The binder covered a patch of copper-containing nitrite reductase made mostly of loops, with a few short stretches of helix. Prolines and other nonpolar side chains lay there alongside charged and polar ones. The binder was a 71-residue minibinder that faced this patch with its first and third helices.

Target sequence: MKRDPHTPSVDISRRCFLGQAGTGALLLGLGGLTLSEHAFATAPHSAGATTDSPVSPAAQAALVVAADPTRLPSPIQRKHSVHHDITLEAREVRGHLADGSVFDFMTWNGQVPGPMIRVRQGDTITLTVRSAASNTRPHSVDMHAVFGTGGGSSATLMPPGGSRREFFKCMYPGAFIYHCAVPNMDEHISRGMFGMIVVEPEDGLPPVDREFYLGQHELYTKEPFGSTGLLQFDYSSMEHEDPNFVLFNGTVGAFTGASALKAKVGETIRVFMVSGGPNLTSSFHPIGNVWKNCWPQGALANAPLHYVQTQSVPPGSCFVGEMELPVPETIKLVDHALTRVARKGLLAEIAVEGQANPGAYRAIS

Starting binder sequence: MKKLSKEEEKEKKKIILTYKDGLEKFGFEVTDEIIKEVIEIAQSMGVNTAAEMKQNSGETIDKYMVKKMNE

The two are predicted to dock like this:
């Protein structure tokens, strides 16, 4: 039986699971993705052979690197500062890139983007950063929310199997990137080593009905888009800033079609988007809607811009935006540099279901 | 030792600058001994020409850093 090549929208939270050094934390980190991992793990397996064989649910789940955009910490309601003990683990994992292809990703906690850290201005963090013993490269982390040498990169440089700790206070509100900060960081970020730390203002964020967390990045591969098998990283195309893949969350079509994100007419939703790059600025746009509220650069202490059609999100920065959903539609989240959408894999969809609103929009004919 | 052609010397200098630049940006002191060691790591990966060394320089530098941190 041939595999259906038209399941490009199926994205499965699949990872190699040697990347969580903390056993209990690893299991808790996967709890919110349990259904999506099992829902996608029915394809025959091809474990290093040229012939297809049934793939176990665990083997299919281990190949998913696309972080579930609905899995993020809840908005903060407390009115006082607290201390957090947080662990991040650098994990080099092979995962699904597109239909018929895999890639060797570098990740935080086995996912792209890495997990969102969400705290309140004035909170403190003891960060433990670990590198899985199975890794082959050095890793460190720079967090743009951190005041200190290299955003913490100097204190967190690790060989495989290493562990480092640092302490910092979250002094200024915003949505900030964190990323690997070794000398070869452009490659590491391209391969998936970035995420978001949100420092909420003391007064919190406005209430919304749903939140989604996305990361845009690009992969520089030797093989063109549409190739099968294990694709190889290409330093020459990275030097020329000419990637074959531009992605949300590491995987082509992860949130499209049957796997589209979901919302309802009458809701307000918030989107967090971190631009890992390493090179390309996103022109972030919701086809079929507008950003009712937009915080460029994740600058949450400021009043938002209103009714923004397209917002630039440069590498090393974040976006926070909100939409109202007055009509049923499928919103397409894109980079308006549209060759990246049409030919290089960048698309996420929000399926908005509910009652028609013909006074706001209707097709005639 | 066979004297390198003008073009071979130019390519050797490019390789050295590539490795030196990558290491020095992050505070590593780069000596001729260190460059020799980095080139030997590339060669152990089957990376032998100047073009191959440039194309694999990120992985080569990463492996050197791991070796250094484990000493």
């Amino acid at each position: 039986m041939k595999r259906d090549p038209h399941t490009p929208s199926v994205d499965i939270s699949r990872r190699c699971f040697l990347g969580q050094a903390g056993t209990g934390a690893l299991l808790l980190g996967l709890g919110g993705l349990t259904l999506s991992e099992h829902a996608f793990a029915t394809a025959p397996h091809s474990a290093g052979a040229t012939t297809d064989s049934p793939v176990s649910p665990a083997a299919q789940a281990a190949l998913v690197v696309a972080a579930d955009p609905t899995r993020l910490p809840s908005p903060i309601q407390r009115k006082h500062s607290v201390h957090h003990d947080i662990t991040l683990e650098a994990r080099e994992v092979r995962g699904h890139l597109a239909d018929g292809s895999v890639f060797d990703f570098m990740t935080w906690n086995g996912q792209v983007p890495g997990p969102m850290i969400r705290v309140r201005q004035g909170d403190t963090i003891t960060l433990t950063v670990r590198s899985a013993a199975s890794n082959t490269r050095p890793h460190s982390v720079d967090m743009h929310a951190v005041f200190g040498t290299g955003g913490g990169s100097s204190a967190t440089l690790m060989p495989p199997g290493g562990s480092r700790r640092e302490f910092f206070k979250c002094m200024y509100p915003g949505a900030f990137i964190y990323h690997c900060a070794v000398p070869n960081m452009d490659e590491h970020i391209s391969r998936g080593m970035f995420g978001m730390i949100v420092v909420e203002p003391e007064d919190g964020l406005p209430p919304v009905d749903r939140e989604f967390y996305l990361g845009q990045h690009e992969l520089y591969t030797k093989e063109p888009f549409g190739s099968t098998g294990l694709l190889q990283f290409d330093y020459s195309s990275m030097e020329h800033e000419d990637p074959n893949f531009v992605l949300f969350n590491g995987t082509v079509g992860a949130f499209t079609g049957a796997s589209a994100l979901k919302a309802k007419v009458g809701e307000t939703i918030r989107v967090f988007m971190v631009s890992g790059g390493p090179n390309l600025t996103s022109s972030f746009h919701p086809i079929g809607n507008v950003w009712k509220n937009c915080w460029p650069q994740g600058a949450l202490a400021n009043a938002p811009l209103h009714y923004v059609q397209t917002q630039s999100v440069p590498p090393g920065s974040c976006f926070v935006g909100e939409m109202e959903l007055p009509v049923p539609e499928t919103i397409k989240l894109v980079d308006h540099a549209l060759t990246r959408v049409a030919r290089k894999g960048l698309l996420a969809e929000i399926a908005v279901e509910g009652q028609a609103n013909p006074g706001a929009y209707r097709a005639i004919s | 030792m066979k004297k390198l052609s003008k073009e071979e010397e130019k390519e050797k200098k490019k390789i050295i600058l590539t490795y030196k630049d990558g290491l020095e940006k992050f505070g590593f002191e780069v000596t001729d001994e260190i460059i020799k060691e980095v080139i030997e790591i590339a060669q152990s990966m089957g990376v032998n020409t100047a073009a191959e060394m440039k194309q694999n320089s990120g992985e080569t530098i990463d492996k050197y850093m791991v070796k250094k941190m484990n000493e």

Every structure and outcome below came from computation, not experiment. Each step was made on the best design so far, which I call the template, and compared with it.

At the start, the binder's Phe26 on helix 1 rested on the target's Val182 and Pro183. On helix 3, Met65, Val66 and Met69 lay along the target's Pro138 and the loop from Leu157 to Pro160, while Asp62 formed a salt bridge with the target's Arg137.

## Step 1: N70I

Scoring N70I suggested essentially unchanged binding. Near the end of helix 3, Asn70 only grazed the target's Pro159, and isoleucine did the same, although the binder shifted its pose. The more hydrophobic side chain apparently found little to cover, and the template stayed.

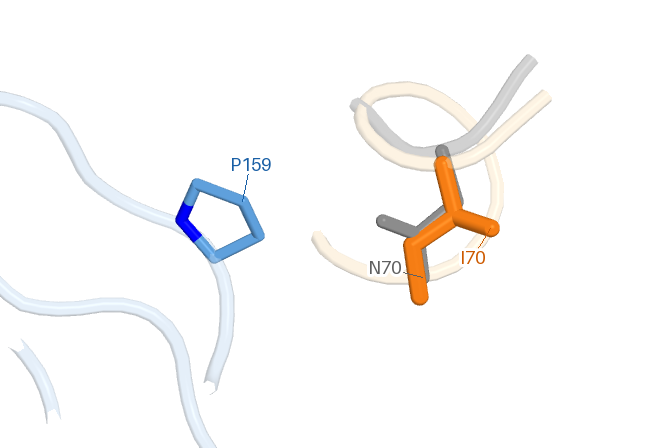
N70I beside the target's Pro159, with the old side chain in gray, the new one in orange and target residues in blue. In every panel, a dashed line is a polar contact in that particular model; the text goes by what most predictions agree on, which may be fewer bonds.

## Step 2: N70V

With N70V, predicted binding held about steady. Valine did settle against the target's Pro159, where asparagine had just brushed it. One more contact at the rim seemed to be worth little, and Asn70 remained.

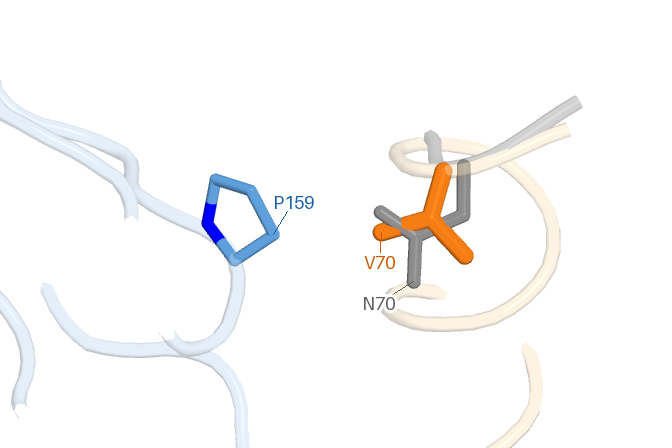
N70V and the target's Pro159, with the old binder laid onto the new pose.

## Step 3: Q55I

Carrying Q55I, the design was predicted to bind more strongly than the template. Gln55 on helix 3 had hydrogen-bonded to the target's Asp234 and the backbone of Ser236, whereas isoleucine only skimmed Tyr235.

That local loss did not explain the gain, but new contacts appeared on helix 1. The binder's Tyr19 and Leu23 met the target's Pro183, and its Lys25 hydrogen-bonded to Ser153. The benefit may have come from better seating of that helix. This became the template.

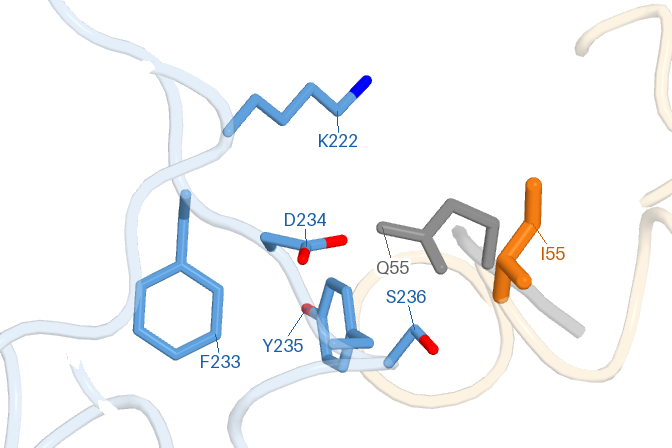
Q55I beside the target's Lys222, Phe233, Asp234, Tyr235 and Ser236.

## Step 4: K25M+I55Y+M65L

With K25M+I55Y+M65L in place, the modelled hold on the target loosened sharply. Methionine could not replace Lys25's hydrogen bonds to the target's Ser153 and the backbone of Ala181, and it found no lasting contact. Tyr55 leaned on the target's Ser236, while Leu65 kept Pro138 and Pro183 but no longer reached Leu157. Either loss could have mattered, but the three edits could not be separated, and all were dropped.

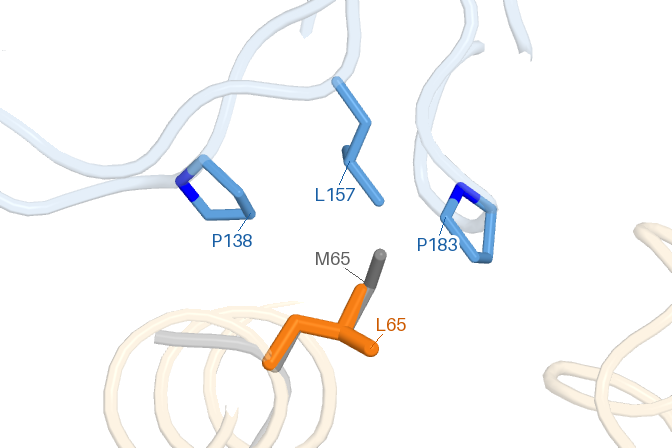
M65L among the target's Pro138, Leu157 and Pro183.

## Step 5: M69Q

Scoring M69Q suggested far poorer binding. Met69 on helix 3 had nestled among the target's Pro138, Leu157, Met158 and Pro159, and with glutamine the binder could not be placed reliably at all. The two side chains are similar in length, so the likely problem was a polar amide in a nonpolar patch. Met69 stayed.

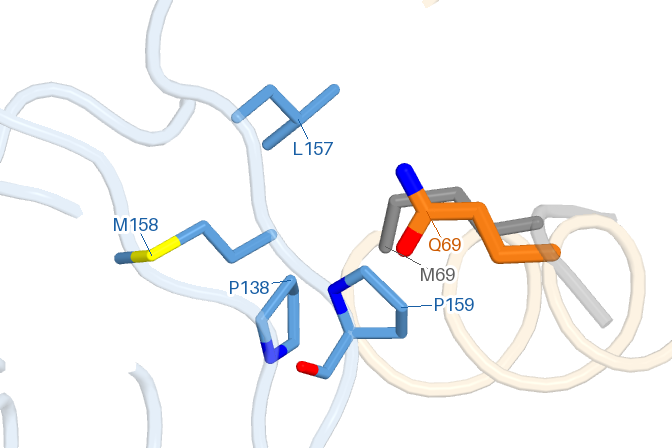
M69Q with the target's Pro138, Leu157, Met158 and Pro159.

## Step 6: Y19H+D62E+M69L

With Y19H+D62E+M69L, predicted binding weakened. His19 lost the tyrosine's contacts with the target's Pro183 and Asn184, and Leu69 kept only Pro159 of methionine's partners. Glu62 preserved the salt bridge to Arg137 and the hydrogen bond to His188, but not the hydrogen bond to Asn184.

The pose moved too, costing the binder's Leu23 its contact with Pro183, Lys54 its salt bridge to Glu239, and Glu59 its backbone hydrogen bond with Tyr235. No single edit could be blamed, and none was kept.

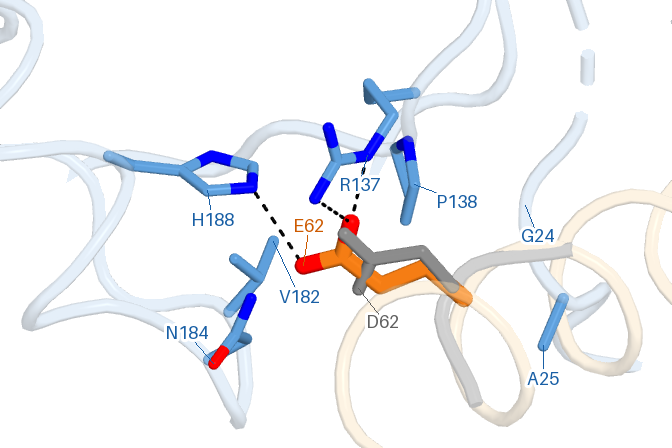
D62E near the target's Arg137, Pro138, Asn184 and His188, with the old binder laid onto the new pose.

## Step 7: Y19Q

Carrying Y19Q, the design was probably a weaker binder than the template, going by the prediction. Tyr19 on helix 1 had covered the target's Pro183 and Asn184, while glutamine hardly reached Pro183. Aromatic rings stack well on proline, and since histidine had also lost these contacts, the larger tyrosine ring seemed the better fit. It was retained.

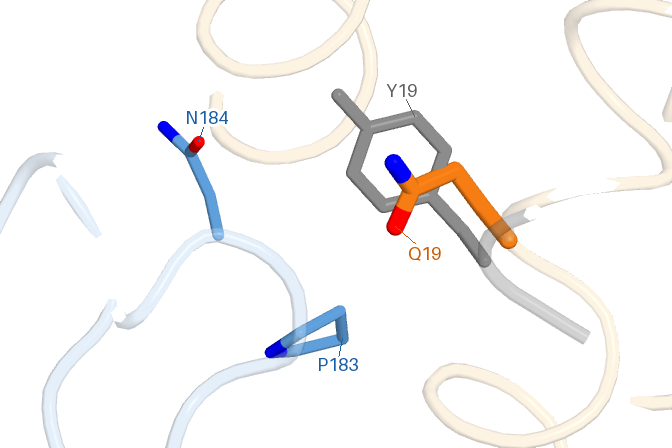
Y19Q next to the target's Pro183 and Asn184.

## Step 8: G22Y

Once G22Y was present, the predicted grip became much looser. Gly22 on helix 1 had lain just within reach of the target's Pro183, and tyrosine pressed directly against it. In exchange, the binder's Leu23 lost Pro183, Lys25 lost its hydrogen bond to the Ala181 backbone, and Phe26 lost Ser140. The ring probably acted as a wedge where glycine had let the helix sit close. The edit was discarded.

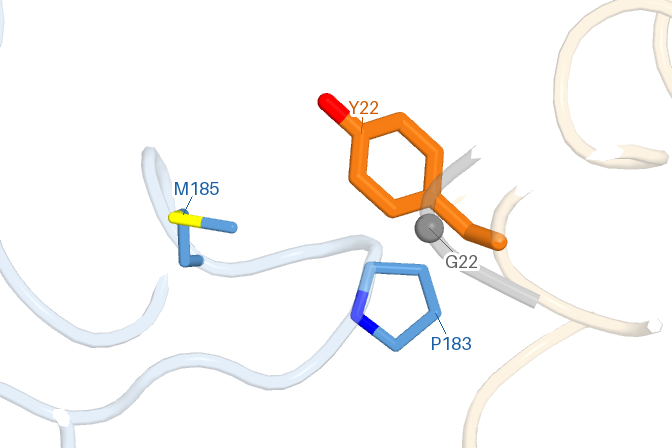
G22Y beside the target's Pro183 and Met185.

## Step 9: E59M+D62T+M69I

Scoring E59M+D62T+M69I pointed to much poorer binding, and no dependable pose emerged. The edits removed both helix 3 carboxylates beside the target's Arg137, including Asp62 with its salt bridge and hydrogen bonds to Asn184 and His188. They also put a shorter, branched side chain in Met69's nonpolar site. Any of these could have contributed, and the template was unchanged.

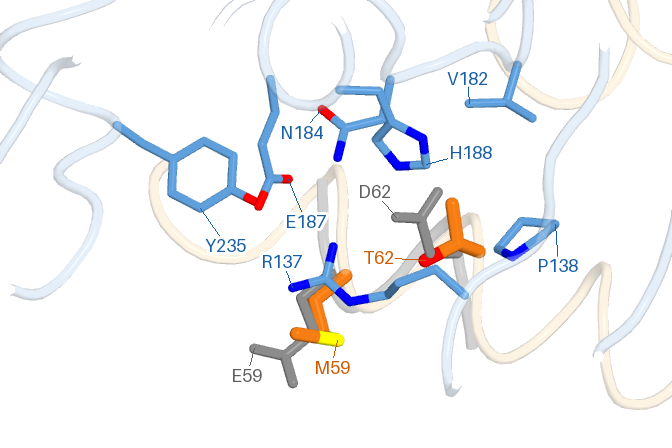
D62T+E59M near the target's Arg137, Asn184, His188 and Tyr235, with the variant laid onto the earlier design's pose.

## Step 10: V66F

With V66F, computed binding stayed about level. Valine had touched the target's Arg137, Pro138 and Pro160, and phenylalanine traded Pro138 for Asn135 and Thr136. The binder's Met69 and Asn70 gained Pro160, and Lys25 gained Ser154. However, Glu59 lost Arg137 and Tyr235, and Met69 lost Met158. Gains and losses apparently cancelled, so Val66 remained.

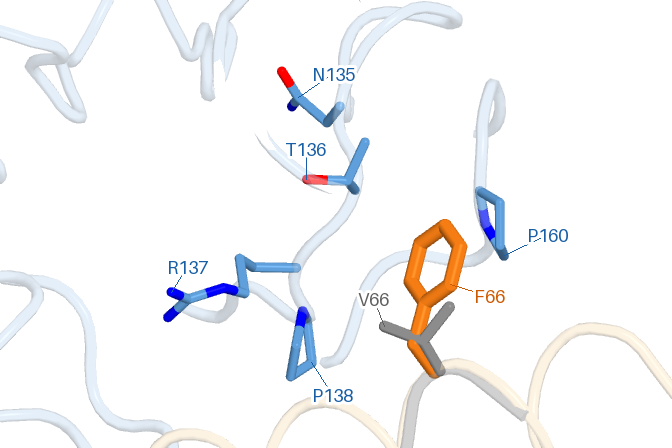
V66F with the target's Asn135, Thr136, Arg137, Pro138 and Pro160, the old binder laid onto the new pose.

## Step 11: F26L+F28W+V66Y

Carrying F26L+F28W+V66Y, the design was expected to bind far more weakly, and its placement became uncertain. Phe26 had been surrounded by the target's Ser140, Ser154, Leu157 and Ala181 through Pro183, a space leucine may have underfilled. Phe28, in the loop after helix 1, had rested on Leu157, where tryptophan may have been too bulky. Tyr66 added a hydroxyl to a ring that had been tolerated. The cause was not isolated, and all three edits were dropped.

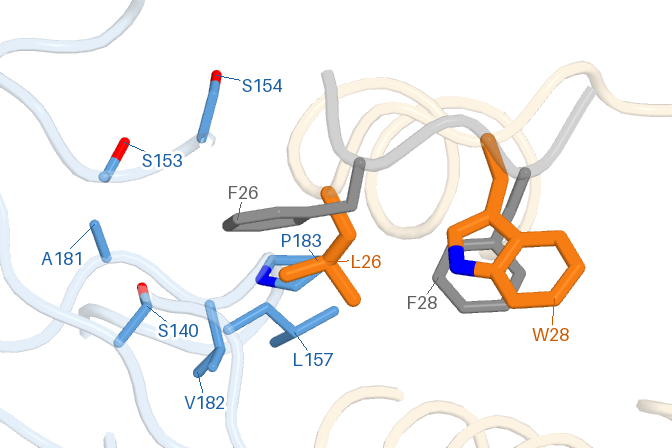
F26L+F28W near the target's Ser140, Leu157, Val182 and Pro183, with the variant laid onto the earlier design's pose.

## Step 12: F28I+E59S+D62N

With F28I+E59S+D62N present, the modelled hold slackened greatly, again without a trustworthy pose. Asparagine has roughly aspartate's shape but no charge to pair with the target's Arg137, and serine shortened and neutralized position 59. The parallel with step 9 hinted that acidity mattered here, although the ring that had met the target's Leu157 was also gone. Nothing was carried forward.

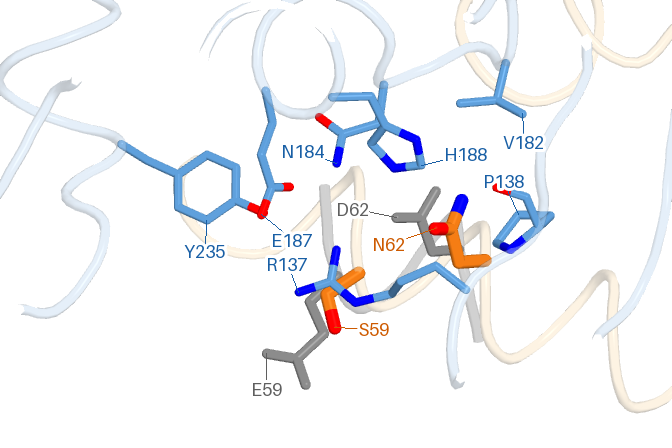
D62N+E59S near the target's Arg137, Asn184, His188 and Tyr235, with the variant laid onto the earlier design's pose.

## Step 13: M65A

Scoring M65A suggested poorer binding. Met65 had spanned the target's Pro138, Leu157 and Pro183, but alanine only grazed Pro138. The binder shifted, so that its Lys25 met Pro183, Phe26 met Pro138 and Glu59 formed a salt bridge with Arg137. Meanwhile, Tyr19 and Leu23 left Pro183, and Lys25 lost its bond to Ser153. Methionine's reach probably helped seat both helices, and it was kept.

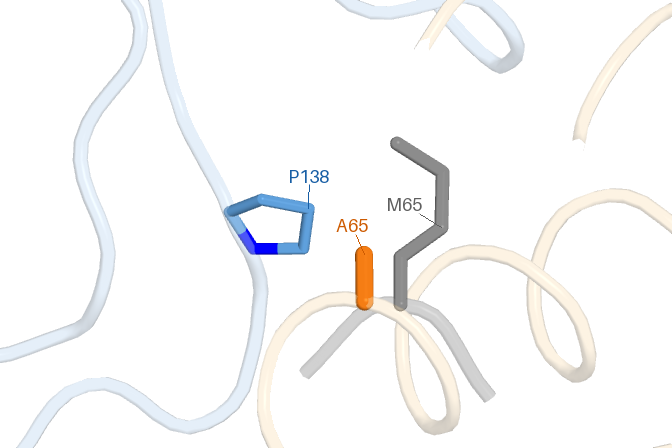
M65A and the target's Pro138, with the old binder laid onto the new pose.

## Step 14: E8D+K25H+I55E

With E8D+K25H+I55E, predicted binding improved. His25 kept the hydrogen bond to the target's Ser153 and gave up the one to Ala181, but lay against Thr149 and Ser154. The binder's Phe26 also gained Ser153. Position 8 on helix 1 had no lasting target contact either way, and Glu55 came close to the target's Asp234, normally an unfavorable pairing.

A ring that could both pack and hydrogen-bond was a plausible source of the gain, but it was never tested alone. All three edits entered the template.

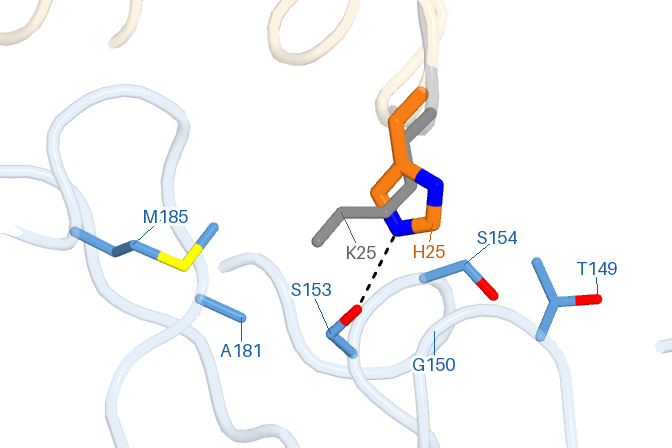
K25H among the target's Thr149, Gly150, Ser153, Ser154 and Ala181.

## Step 15: V47I

Carrying V47I, the design was predicted to bind much like the template. Neither side chain at this binder loop position made persistent contact with the target, so the extra carbon presumably had little to offer. Val47 stayed.

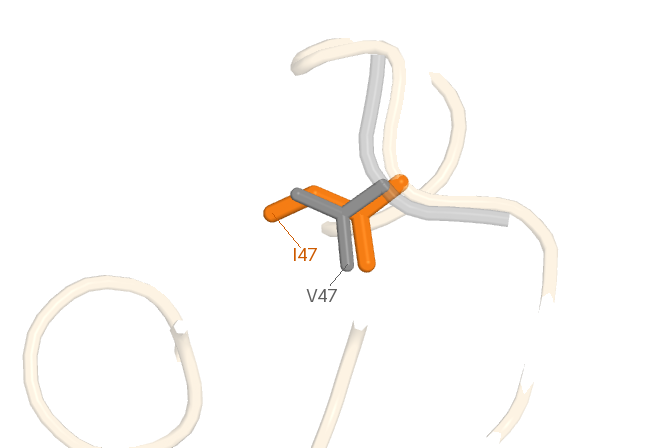
V47I, with no target residue close enough to be drawn.

## Step 16: K12M

With K12M added, the computed hold on the target tightened. Neither lysine nor methionine at this helix 1 position touched the target consistently. Elsewhere, the binder's His25 lost Ser154 and Lys54 lost its salt bridge to Glu239, so the contacts did not explain the gain. An effect on the binder's own fold was possible but unproven. The edit was kept.

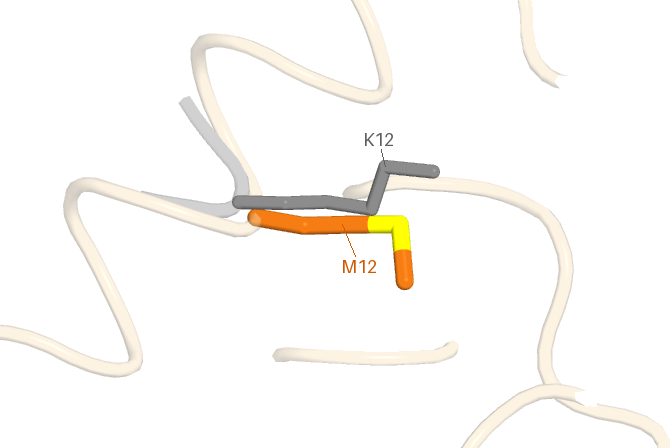
K12M, with no target residue near enough to be shown.

## The resulting design

The best design came from step 16 and differed from the start by E8D+K12M+K25H+Q55E. It was predicted to bind far better than the start, with a confidently modelled interface. In that model, Glu55 hydrogen-bonded to the backbone of the target's Tyr235 and Ser236, despite the nearby Asp234.

Final binder sequence: MKKLSKEDEKEMKKIILTYKDGLEHFGFEVTDEIIKEVIEIAQSMGVNTAAEMKENSGETIDKYMVKKMNE

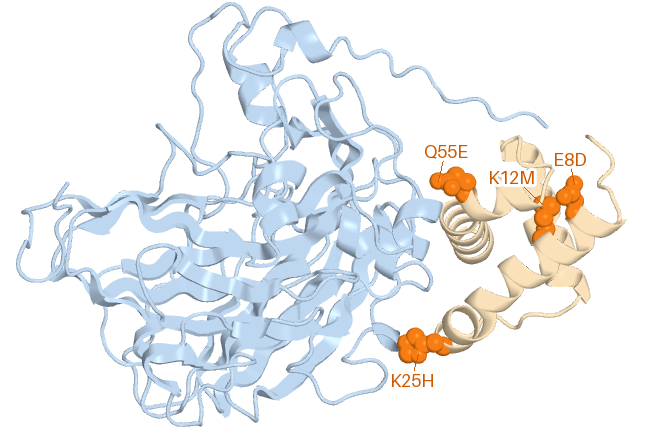
The whole final complex, with the target in pale blue, the binder in pale orange and side chains that differ from the start as orange spheres.

The predictions favored nonpolar coverage of the target's Pro138, Pro183 and Leu157 to Pro160. The clearest single-edit evidence supported long, flexible methionines at binder positions 65 and 69, tyrosine at 19 and no bulky ring at 22. Leu23, Phe26 and Phe28 completed that surface, though their roles were never isolated.

Around it, the favored designs kept acidic residues at 59 and 62 facing the target's Arg137, and a hydrogen-bonding side chain at 25, histidine in the best case, facing Ser153. Those preferences rested on combined edits. Position 55 accepted quite different chemistries, while more hydrophobic side chains at 47, 66 and 70 brought no clear predicted benefit. The things to avoid were a polar amide at 69, smaller side chains at 19 or 65, crowding at 22 and, less certainly, losing the negative charge beside Arg137.